# Design review: a minibinder for a GIY-YIG nuclease family protein

The target is a GIY-YIG nuclease family protein from Spongiibacteraceae, and the binder is an 82-residue minibinder. All structures and binding effects described here come from computation, not experiment.

Target sequence: MTTDTRPWWVYVLLCRDGRTYTGMALNVEARYEAHLSGRGSLFTRINKPVCIVGARQFNTRTEAHREELALKKAGRYWVRRWCRTNPYTQLSSS

Starting design: GLPPIKFYDKNGNLTAELEPREVIDVLLKEPPSFNQQYTAKEFKRLRDHIWENIKPYLSKDEAKRIKKKFDETQKLLEEMEQ

The binder's strands and first helix rest on a helical patch of the target: Phe7 and Ala16 on Ile46, Leu18 and Glu22 on Arg45, and Val23, Val26 and Leu27 on Leu42. A binder loop, including Phe34, Gln36, Gln37 and Tyr38, runs across target Phe43, Lys72, Arg19 and Thr20. Glu42, in the binder's second helix, forms a salt bridge with target Arg19.

Each step mutates the template, meaning the best design so far, and is judged against it. Mutations always refer to the binder.

## Around target Arg19 and Arg45

Following V26L and Q37E, predicted binding is enhanced. In the first helix, Leu26 keeps valine's contact with target Leu42 and also reaches Ser41. In the loop, Glu37 gives up glutamine's backbone hydrogen bond to target Arg19 but bonds to Thr20 and forms salt bridges with Arg76 and Arg80. Longer reach and complementary charge could each contribute. Both mutations enter the template.

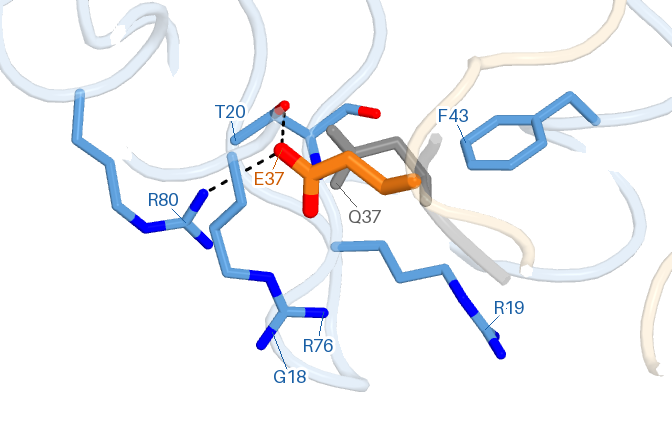
Q37E near target Arg19, Thr20, Arg76 and Arg80, with the old side chain gray, the new one orange and target residues blue. The close-ups each come from a single predicted structure, whose polar contacts are dashed; the description keeps to bonds found in a majority of the models.

According to the prediction, the E42R variant binds worse than the template. The salt bridge to target Arg19 gives way to a close pairing of positive charges, and repulsion is the likely cost. Glu42 stays.

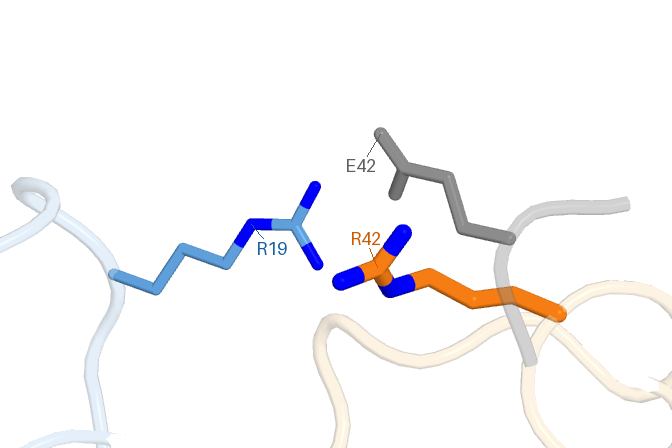
E42R beside target Arg19.

Combining L18Q and E30S is expected to lower affinity. On the second strand, Gln18 keeps leucine's packing on target Arg45 and adds hydrogen bonds to it. Ser30, shorter and uncharged, loses the loop's contact with target Ser41. The new bonds may not repay that loss, but neither mutation is isolated, and both are dropped.

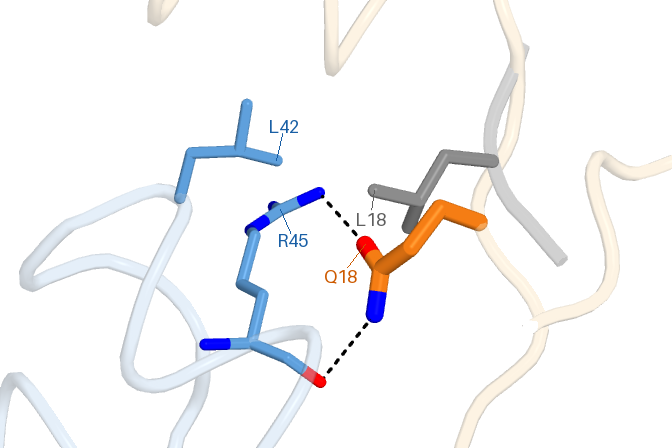
L18Q with target Leu42 and Arg45.

## The loop over target Thr20 and Phe43

Consider L18Y, N35F and E37Y together: they badly hurt predicted binding. In the template, Leu18 lies on target Arg45, Asn35 hydrogen-bonds to the Thr20 backbone, and Glu37 pairs with Arg76 and Arg80. The variant cannot be placed reliably, so its contacts offer no explanation, and the template stands.

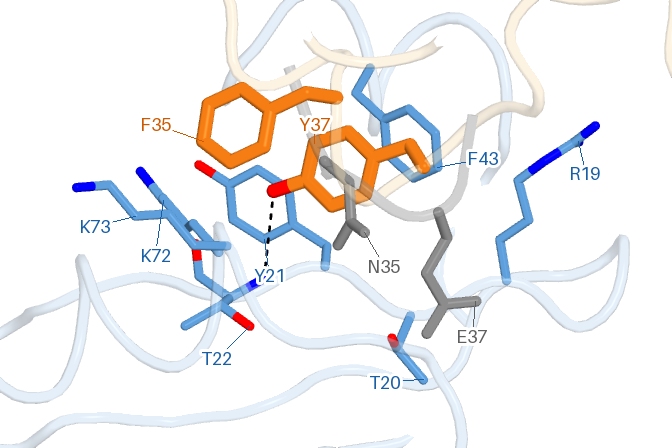
E37Y and N35F with target Arg19, Thr20, Thr22, Phe43 and Lys72.

With N35Y and E37F, modelled binding is reduced. Tyr35 leans on target Lys72, abandoning asparagine's bond to Thr20. Phe37 exchanges the salt bridges for packing on target Thr20, Tyr21 and Phe43, plus a backbone bond to Arg19. Either change could be responsible, and the pair is set aside.

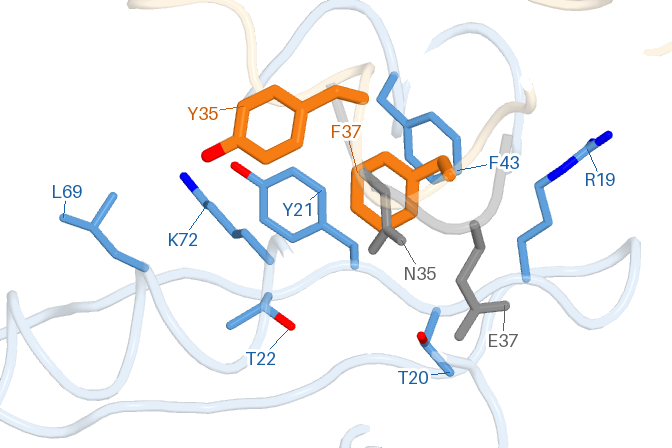
E37F and N35Y with target Thr20, Tyr21, Phe43 and Lys72.

The variant with E37R and Y38S is predicted to bind far worse than the template, and is discarded. No dependable bound structure emerges. Plausibly, Arg37 is repelled by the target arginines that glutamate paired with, while Ser38 lacks the ring that covered target Arg19 and Phe43.

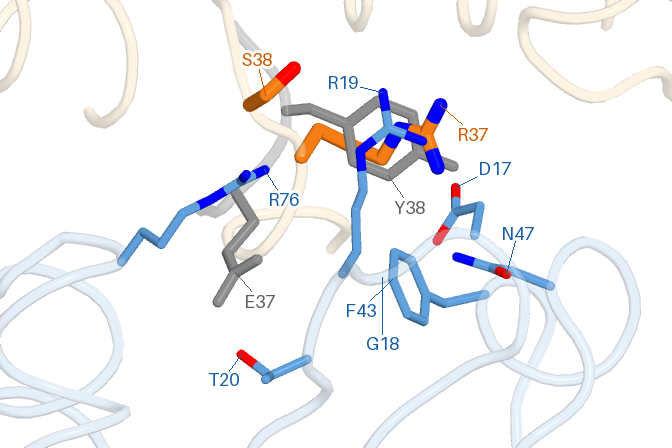
E37R and Y38S, laid onto the earlier design's pose, with target Arg19, Phe43 and Arg76.

P4I, L18V and F34A are jointly expected to raise affinity. Position 4 has no lasting target contact before or after, and Val18 lies on target Arg45 as leucine did. Ala34 only grazes target Phe43 and Lys72, whereas phenylalanine sat against Leu42 and Phe43. The binder's own Phe43 and Leu46 now meet target Phe43, so removing the ring may let the surfaces settle differently. No single mutation can be credited, and all three are kept.

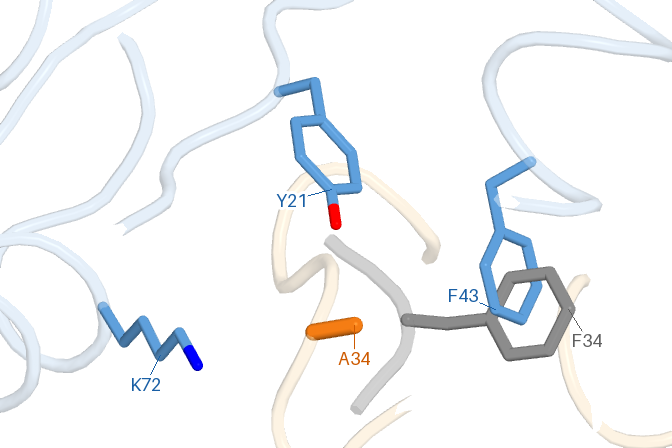
F34A with target Tyr21, Phe43 and Lys72, the old binder laid onto the new pose.

## Aromatic contacts at target Ile46 and Arg19

Take F7L, on the first strand: it weakens predicted binding. Leucine still touches target Ile46, but perhaps covers it less well than the broad ring. Hydrogen bonds from binder Lys10 to the target Asp17 backbone and from Glu30 to Ser41 also disappear. Phe7 remains.

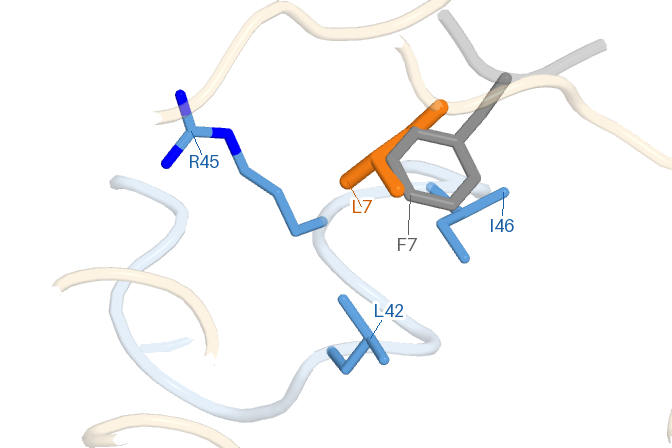
F7L with target Leu42, Arg45 and Ile46.

After Y38F, computed binding is essentially unaltered. Either ring rests on target Arg19 and Phe43, suggesting that the hydroxyl adds little in this template. The Lys10 and Glu30 bonds vanish here too, so their loss alone is unlikely to explain the previous step. Tyr38 is retained.

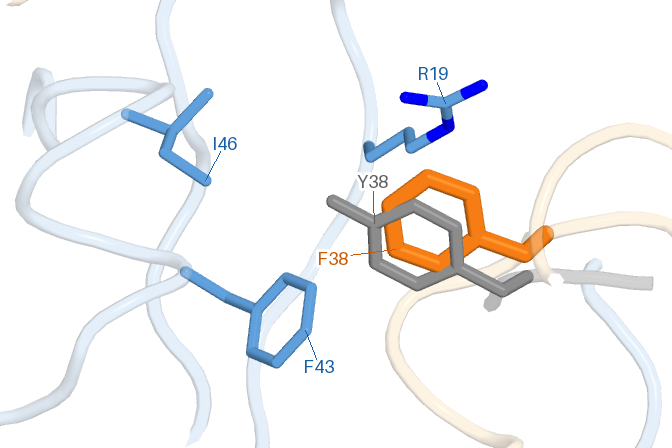
Y38F with target Arg19, Phe43 and Ile46.

## The first and third helices and target Ser41

By the prediction, the E22M, L26I and E37S variant binds far worse than the template. Met22 hardly reaches target Arg45, with which glutamate formed a salt bridge. Ile26 keeps target Leu42 but trades Arg39 for Ser41. Ser37 contacts target Arg19 and loses the bridges to Arg76 and Arg80. Removing both acids from this basic surface, with little packing in return, probably explains the drop. None is kept.

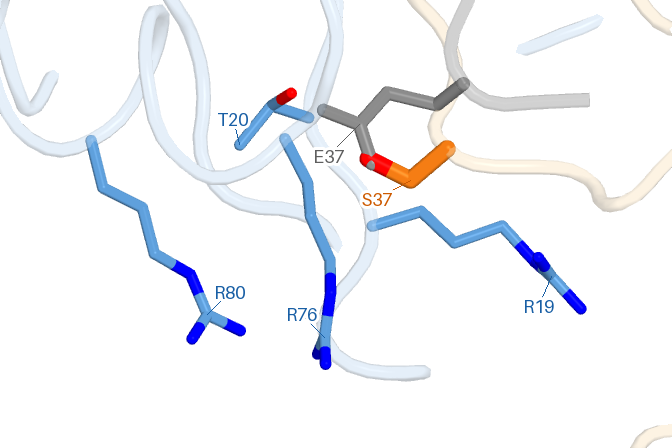
E37S with target Arg19, Thr20, Arg76 and Arg80.

M80I, in the third helix, is expected to leave affinity about the same. Isoleucine rests on target Lys73 as methionine did, so this contact seems to accept either hydrophobic shape. The template keeps Met80.

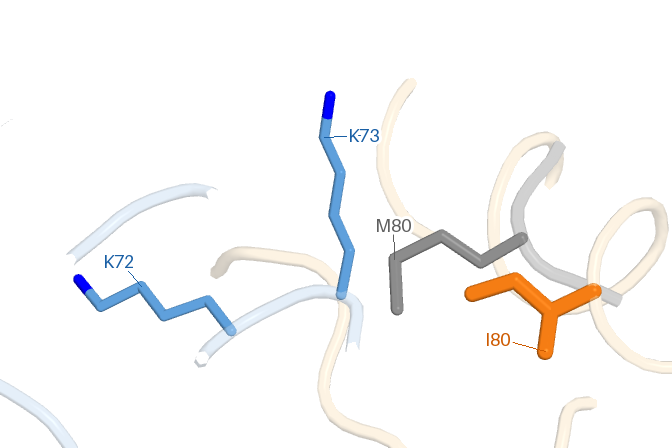
M80I with target Lys72 and Lys73.

Now for E30D, which helps predicted binding. The shorter acid preserves glutamate's hydrogen bonds to target Tyr21 and Ser41, adds packing on Tyr21 and forms a salt bridge with Lys72. Binder Leu27 and Pro32 also meet target Phe43. The better-placed charge appears to outweigh binder Lys29 coming near the like-charged target Arg31. Asp30 joins the template.

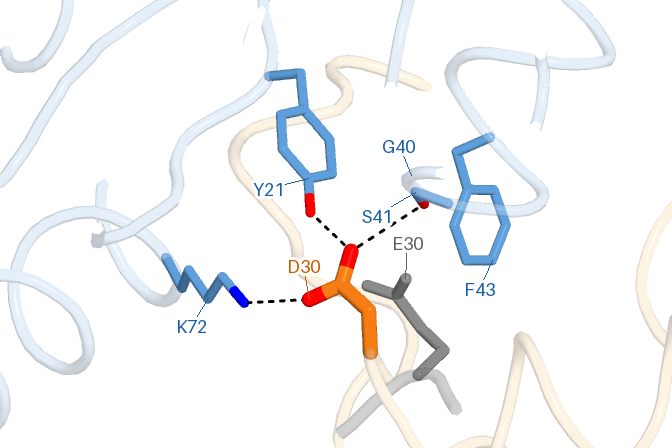
E30D with target Tyr21, Ser41, Phe43 and Lys72.

Following L26E and Q74E, predicted binding falls sharply. Glu26 still touches target Leu42 and bonds to its backbone, but loses Ser41, and Asp30 stops packing there too. Position 74, in the third helix, has no stable target contact in either form. The likelier cause is the cost of putting a charge against a hydrophobic side chain. Both mutations are rejected.

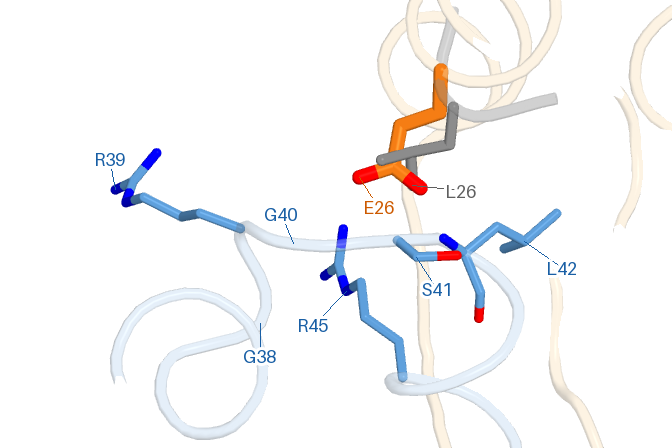
L26E with target Ser41, Leu42 and Arg45.

## The loop between target Arg19 and Lys72

The E37L and E42D variant is modelled as binding worse than the template. Asp42 preserves the salt bridge to target Arg19. Leu37 merely brushes Arg19 and Arg76, giving up glutamate's polar bonds without a firm replacement. That points toward position 37, though the shorter Asp42 may contribute. Neither carries forward.

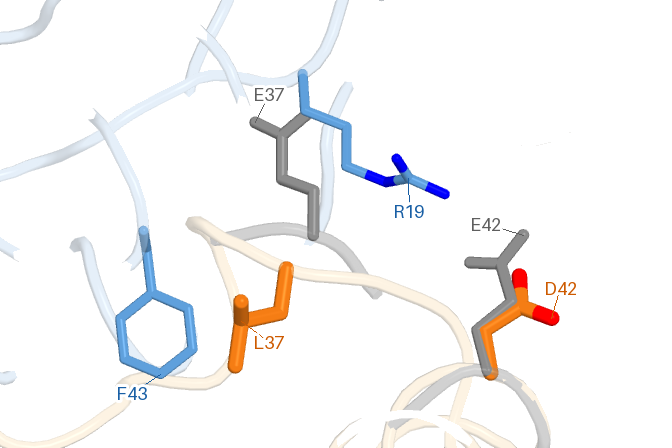
E37L and E42D with target Arg19 and Phe43, the old binder laid onto the new pose.

Pairing N35Y with Q74E is expected to lower affinity. By now Asn35 hydrogen-bonds to target Thr22 by its side chain and to Thr20 and Lys72 by its backbone. Tyr35 replaces this network with packing on target Phe43, while position 74 again stays off the target. The lost network is the probable cause, though Q74E is never tested alone. The template is unchanged.

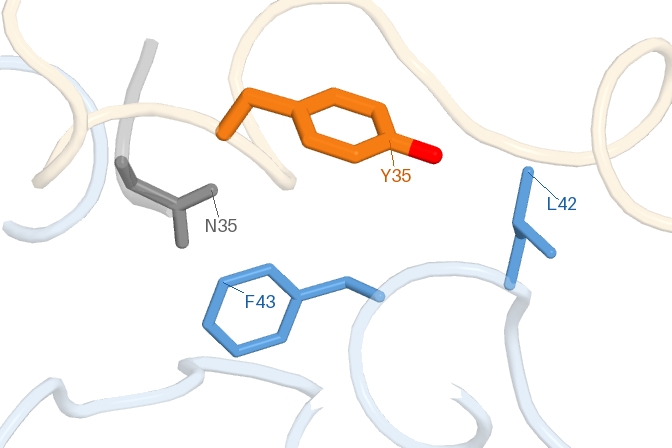
N35Y with target Leu42 and Phe43, the old binder laid onto the new pose.

Turning to E37F with L76V, the pair improves predicted binding. Phe37 surrenders the salt bridges and packs on target Phe43, while Val76 keeps leucine's contact with Lys73. Binder Tyr38 gains contact with target Arg76 and a bond to the Asp17 backbone. E37F earlier fared worse alongside N35Y, so the ring may pay off when Asn35 holds the loop, although L76V and the intervening mutations could also matter. Both are kept.

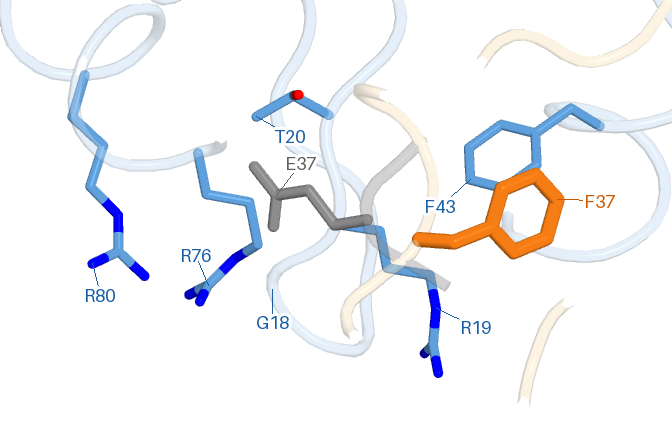
E37F with target Arg19, Thr20, Phe43, Arg76 and Arg80.

## What this target wants

The last template is the best design overall, with a confidently modelled interface and far better predicted binding than the start. It differs from the start by P4I, L18V, V26L, E30D, F34A, Q37F and L76V.

Final design: GLPIIKFYDKNGNLTAEVEPREVIDLLLKDPPSANQFYTAKEFKRLRDHIWENIKPYLSKDEAKRIKKKFDETQKVLEEMEQ

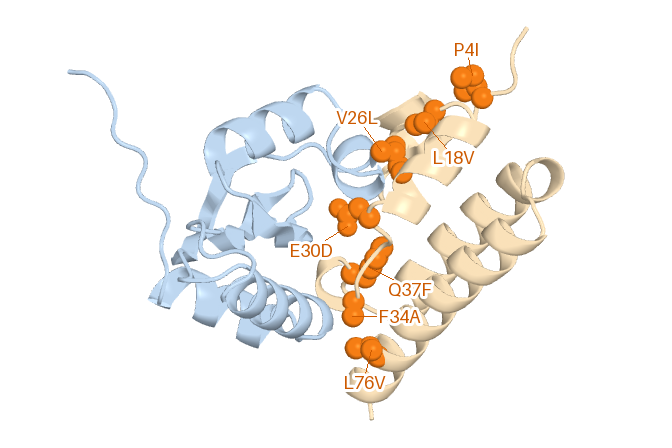
The final complex, with the target pale blue, the binder pale orange and side chains that differ from the start as orange spheres.

The predictions favor hydrophobic cover for target Leu42 and Ile46, with phenylalanine at binder position 7 and aliphatic side chains at 23, 26 and 27. They favor acids facing the target's positive charges: Asp30 at Lys72, Glu42 at Arg19 and, on less direct evidence, Glu22 at Arg45.

In the loop, they favor Asn35 for its hydrogen bonds and either tyrosine or phenylalanine at 38. Position 37 can use glutamate against target Arg76 and Arg80 or, in the final setting, phenylalanine against Phe43. Small side chains at 18 and 34 are accommodated, and 80 takes methionine or isoleucine.

The predictions argue against a positive charge beside target Arg19 and against leucine at 7. More tentatively, since these changes came only in combination, they discourage a charge at 26, a ring at 35, and removing an acid without gaining packing in its place.